Interviewer: The target is a CdiI immunity protein domain-containing protein from Actinomycetes, possibly just one domain of it.

Its sequence is: MTAMDPLVPALAGLVVDAVWFFESCDDDEVDPDSAVKMMEGVGGELLRLPLDQRDRLLQVLTDLAEAEQDPGRREFLDSFPFAFGLVEEQED

The starting nanobody is: QLQLVESGGGLVQAGGSLRLSCTASGSLKRMGWFRQGPGKEREFVAVINWDGSYTYYVDSVKGRFTISRDNAKNTLYLQMNSLKSEDTAVYYCAASKFKYAPLNYWGKGTRVTVSS

Co-folded model of the target and the binder:
């Protein structure tokens, strides 16, 4: 398992697409309570990952952020690990 | 560095009131309050969205606590009325830069002690 299964970055990208849709849509196009519940559910599942699997996901998110050309989505991707509790904010 | 600083905690008799404030060093979207009582895990108290149009409370504080915000001052409030000894806790301000992402910025807390 030294090479990452290509399914992993593909599925991570789909999860990011889904959560970005909720974050980027117009304020009146999504029910806020439902959006929060979905996002908390995503965060909860990601936090159940063992640390080695979190590291795999973090690498994928870094790669996705580096390839992203839209500034708003890139900022979201850069912040995703901290926003979903995968890392602590240690810079400033 | 984004910072959240709580204030307004103190000692109050049961039945009394306190207002907590949380000042952010920058603009934040979703904000909320959590609390941790002695020997207990941190628990959700209340949350408010970016423009104040949506609020949600844990059942044990409904009708007694009111969350609000003043975006011009980057300040979150928690008005606590009809306080009970069970409300004794360190109260934490929490926030996210995003509308729906989990609350990931945390203050250091302000202590509330309700004496009977």

Where is the site?

Designer: It is a mostly helical surface, where the target's hydrophobic F22, V36, M39, F76, F82 and F84 lie alongside acidic E23, D27 and D33 and an acidic tail. All structures and outcomes here are computed, and none is measured. Numbering is sequential along each chain, with no antibody scheme. Each design is compared with the incumbent, the best so far.

Interviewer: What happens with P102H, N104V and Y105M in the binder's CDR3 loop?

Designer: The calculation disfavors them. Originally, P102 rests against target F84, N104 against F82 and A83, and Y105 against F82 and E89. The variant has no reliable placement, so disturbed packing is plausible, but no single swap can be blamed.

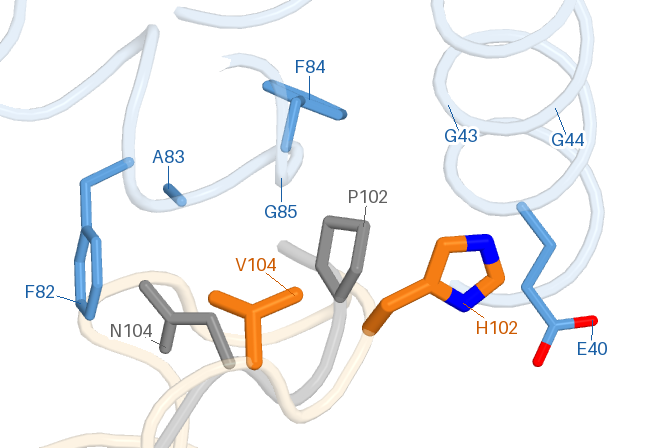
P102H and N104V, with old side chains gray, new ones orange, and target residues including F82, A83 and F84 blue. Each close-up shows one of several predicted models, with close polar atoms joined by dashes; the text counts only contacts that most of the models share.

Interviewer: And W50R in CDR2, with K99N and P102Y?

Designer: That design is strongly disfavored, and its position is uncertain. In the incumbent, W50 touches target D27, K99 forms a salt bridge with it, and P102 meets F84. Asparagine lacks lysine's charge, which may be part of the cost.

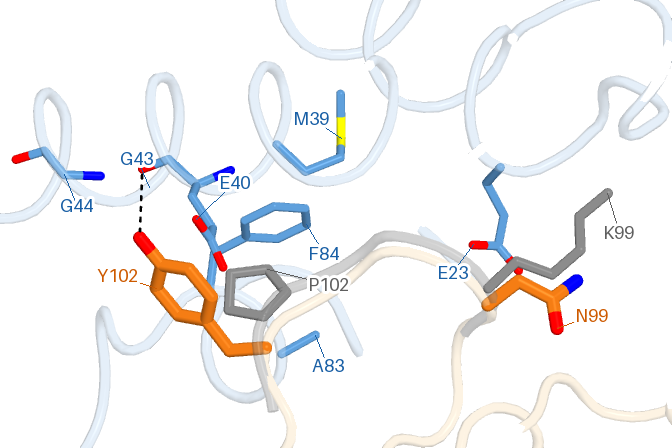
P102Y and K99N near target E23, M39 and F84.

Interviewer: How does F98K fare alone?

Designer: It is heavily disfavored. The binder's F98, in CDR3, lies against target E23, F76 and S79, while the lysine variant finds no convincing fit. Despite the nearby acid, this spot seems to prefer a ring to a positive charge.

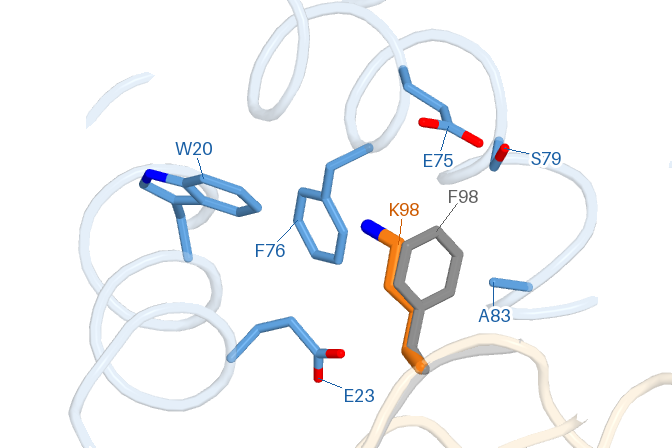
F98K, laid onto the earlier design's pose, with target E23, F76 and S79.

Interviewer: What about R30T, K99R and Y100F together?

Designer: The calculation disfavors them by a wide margin. R30 normally touches target V36, K99 engages E23, C25 and D27, and Y100 nestles among F22, V30, P32, A35, V36 and M39. Charge at 99 and a ring at 100 remain, yet no dependable complex emerges, and the cause is unresolved.

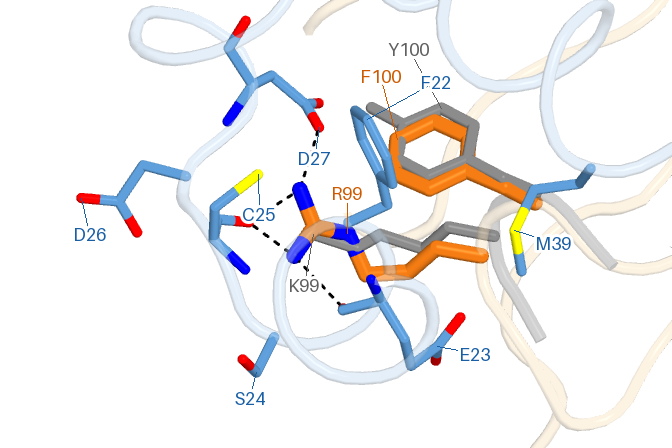
Y100F and K99R beside target F22, E23 and D27.

Interviewer: Suppose the only swap is R30I, in CDR1.

Designer: It is disfavored. Arginine leans on target V36, and the isoleucine variant cannot be placed with confidence. Isoleucine ought to suit a valine neighbor, so that contact doesn't explain the result.

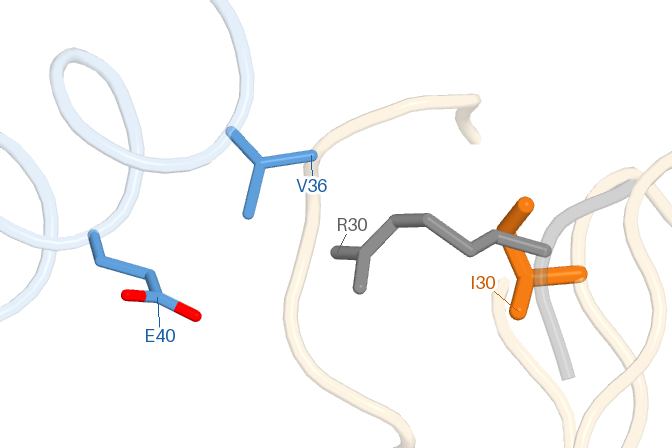
R30I with target V36 and E40.

Interviewer: What does A101L do in CDR3?

Designer: The calculation favors it, making this the incumbent. Alanine only grazes target E23, M39, A83 and F84, whereas leucine packs against M39, F76, A83 and F84. The larger side chain probably fills spare hydrophobic space, outweighing the contact that binder Y100 loses with M39.

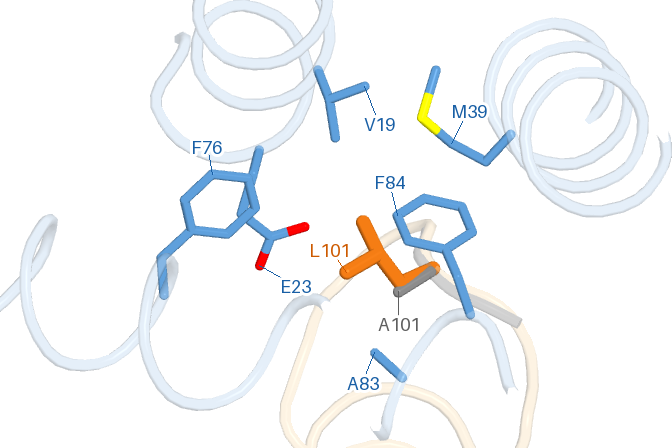
A101L among target M39, F76, A83 and F84.

Interviewer: On that background, what of Y100G, N104I and Y105R?

Designer: They are sharply disfavored, with no trustworthy pose. Glycine removes the ring that sits by target F22 and V36, isoleucine cannot make N104's side-chain hydrogen bond to the F82 backbone, and arginine replaces the ring against F82 and E89. Any of these could matter.

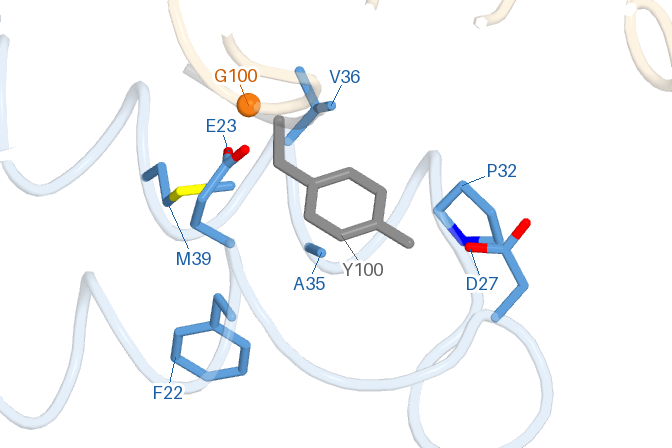
Y100G with target F22, P32, A35 and V36.

Interviewer: And N104R by itself?

Designer: The calculation is about indifferent, so the incumbent stays. Arginine keeps the packing against target F82 and A83 and the hydrogen bond to the F82 backbone. It also reaches the V87 backbone, without evident benefit.

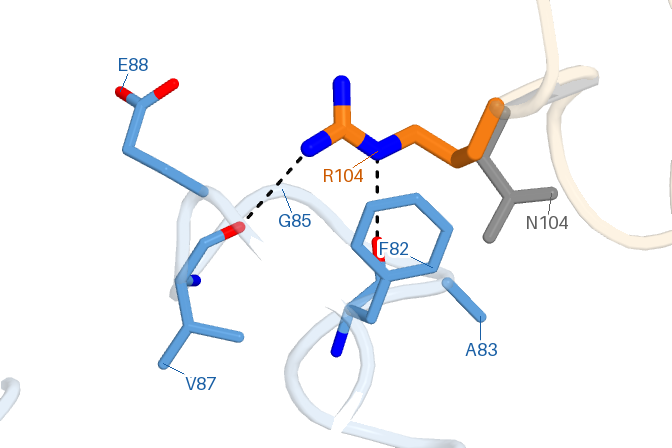
N104R beside target F82, A83 and V87.

Interviewer: How about F98L?

Designer: That swap is strongly disfavored. With leucine replacing the ring against target E23, F76 and S79, the nanobody has no clear placement. Taken with F98K, this suggests that phenylalanine's size and flat shape matter beyond hydrophobicity alone.

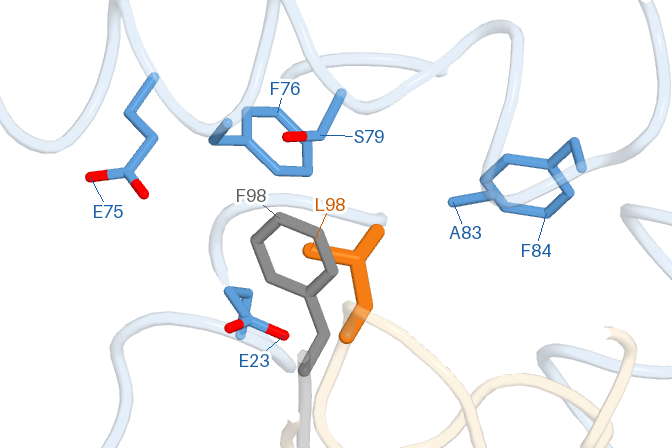
F98L near target E23, F76 and S79.

Interviewer: Where do Y100F, N104L and Y105W lead?

Designer: To a design the calculation greatly disfavors and cannot position reliably. It deletes Y100's hydroxyl in the target patch around F22 and P32, removes N104's amide by the F82 backbone, and enlarges the ring by F82 and E89. Both designs containing Y100F so far fare badly, but neither isolates the hydroxyl.

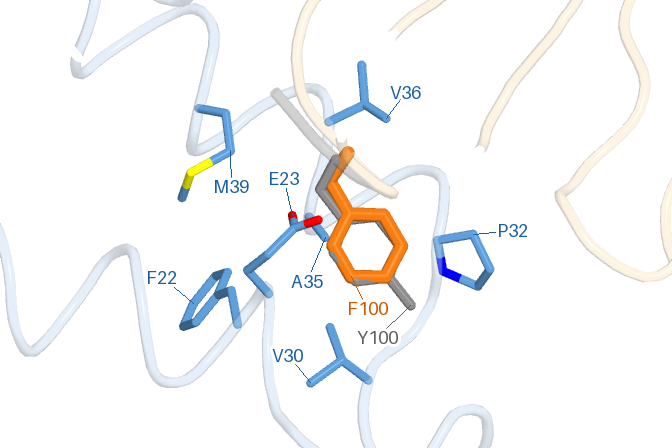
Y100F among target F22, V30, P32 and V36.

Interviewer: What is the verdict on K99V?

Designer: Disfavored. Valine retains the packing and main-chain hydrogen bond with target E23, but loses lysine's bonds to the E23 and C25 backbones and its salt bridge with D27. Binder W50 also parts from D27. A close approach of like charges, binder D51 and target D27, disappears too, apparently without making up for the missing amino group.

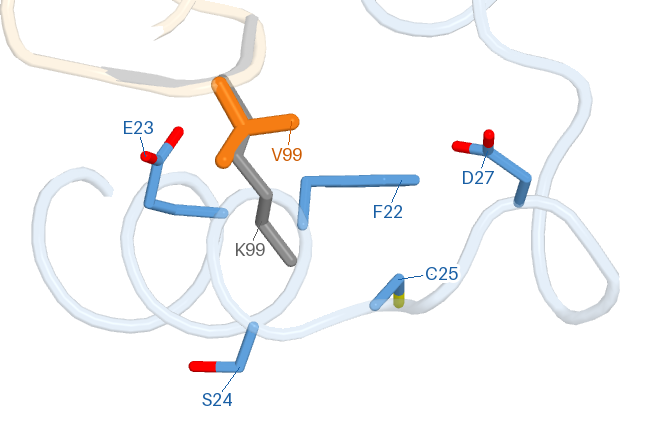
K99V with target E23, C25 and D27.

Interviewer: Take N49S, W50A and L101A.

Designer: The calculation disfavors the combination. Position 49 has no stable target contact either way. A50 gives up tryptophan's packing and hydrogen bond with target D27, and A101 keeps only F84 from leucine's patch. Undoing A101L probably contributes, given its effect alone.

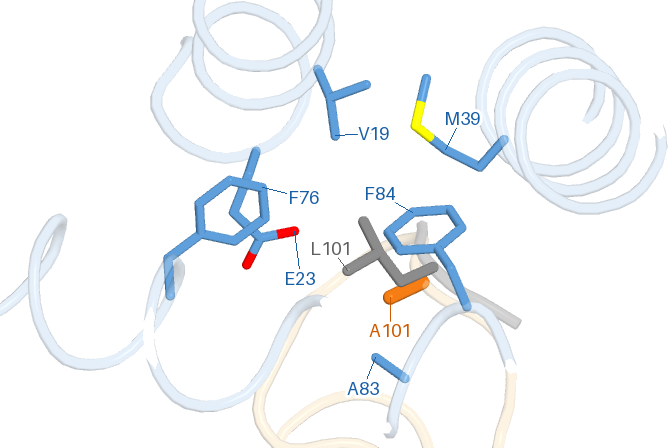
L101A among target M39, F76, A83 and F84.

Interviewer: What comes of P102K?

Designer: It comes out disfavored. Proline sits against target F84, while lysine merely brushes A83. Binder Y100 also loses its backbone hydrogen bond to E23, and N104 its packing against A83. Those wider losses suggest that proline's rigidity helps shape the loop.

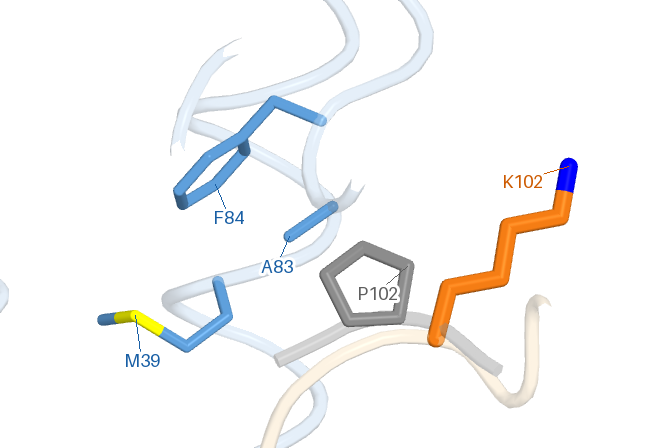
P102K near target M39, A83 and F84.

Interviewer: And Y54M, K99H and P102M?

Designer: Together they are heavily disfavored, leaving the pose in doubt. They replace Y54 against target P32, K99 at E23, C25 and D27, and P102 against F84. Histidine is shorter than lysine and mostly neutral, so it may bridge poorly to D27, though its share is unknown.

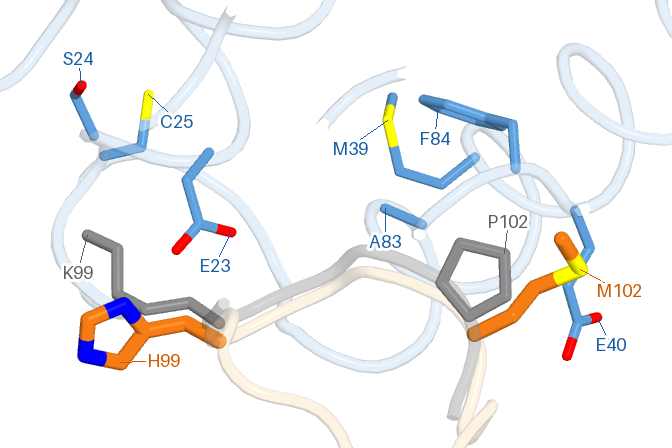
K99H and P102M with target E23, C25 and F84.

Interviewer: How do W50M, F98I and Y100V fare?

Designer: The calculation strongly disfavors them. Aromatic rings facing target D27, F76 and F22, respectively, give way to smaller side chains, and no credible arrangement results. Lost aromatic packing is a reasonable inference, consistent with the single swaps at 98.

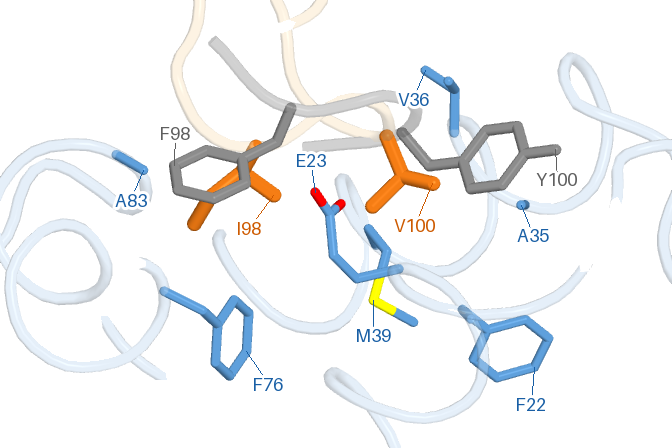
Y100V and F98I near target F22, V36 and F76.

Interviewer: What about W50S, Y56N and N104R?

Designer: This design is favored and becomes the incumbent. S50 drops tryptophan's contacts with target D27, but N56, at the edge of CDR2, hydrogen-bonds to D33 where tyrosine had no lasting contact. R104 repeats its earlier contacts with F82, A83 and V87 and adds a salt bridge with E88. Since N104R alone is about neutral, the gain seems to need one or both of its companions.

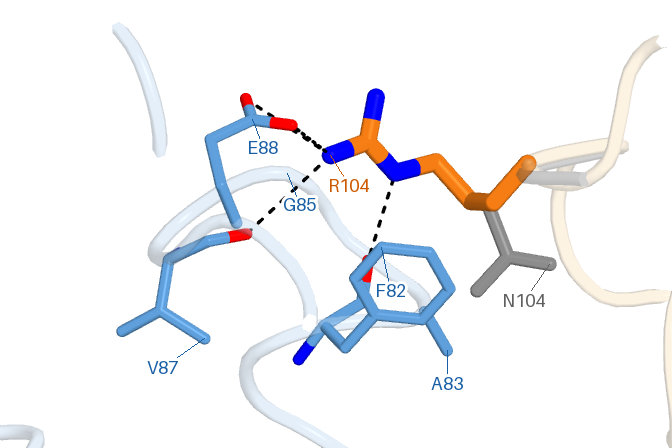
N104R with target F82, V87 and E88.

Interviewer: And Y54L in CDR2?

Designer: The calculation disfavors it. Leucine still touches target P32 but loses tyrosine's hydrogen bond to D33, which suggests that the polar tip is useful here.

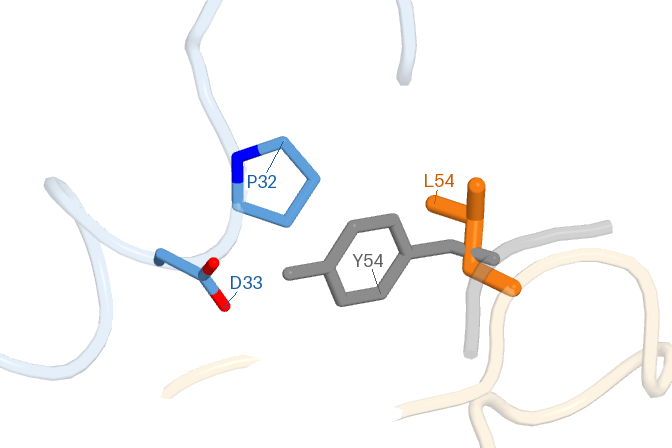
Y54L beside target P32 and D33.

Interviewer: Which design is best overall?

Designer: The one carrying W50S, Y56N, A101L and N104R. It is strongly favored over the start, with moderate confidence in its predicted interface.

Its sequence is: QLQLVESGGGLVQAGGSLRLSCTASGSLKRMGWFRQGPGKEREFVAVINSDGSYTNYVDSVKGRFTISRDNAKNTLYLQMNSLKSEDTAVYYCAASKFKYLPLRYWGKGTRVTVSS

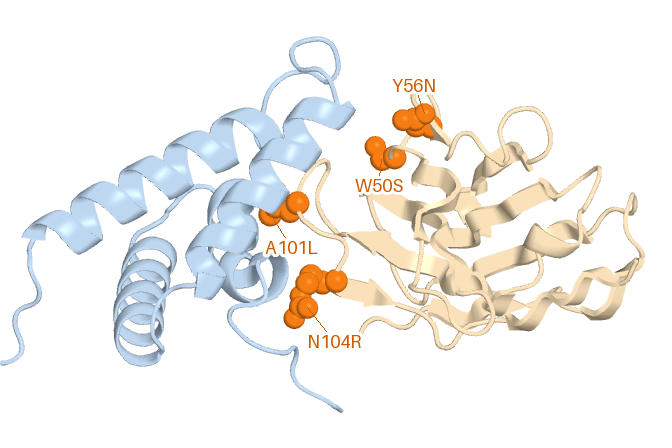
The whole final complex, with the target pale blue, the binder pale orange, and side chains that differ from the start as orange spheres.

Interviewer: What does this target want from a binder?

Designer: The predictions favor an interface carried by CDR3, with hydrophobic packing at its center. That means phenylalanine at 98 against target F76, leucine at 101 against M39, A83 and F84, and proline at 102 beside F84. Tyrosines stay at 100, by target F22 and V36, and at 105, by F82 and E89, although neither is swapped alone.

Around that center, they favor partners for the target's acids: lysine at 99 for D27 and the nearby backbone, and tyrosine at 54 for D33. Asparagine at 56 and arginine at 104, reaching D33 and E88, are favored as a set with serine at 50.

They argue against lysine or leucine at 98, valine at 99, lysine at 102, isoleucine at 30, leucine at 54 and a return to alanine at 101. Positive charge or hydrophobicity alone appears insufficient: the predictions favor side chains whose shape and reach match their particular patch.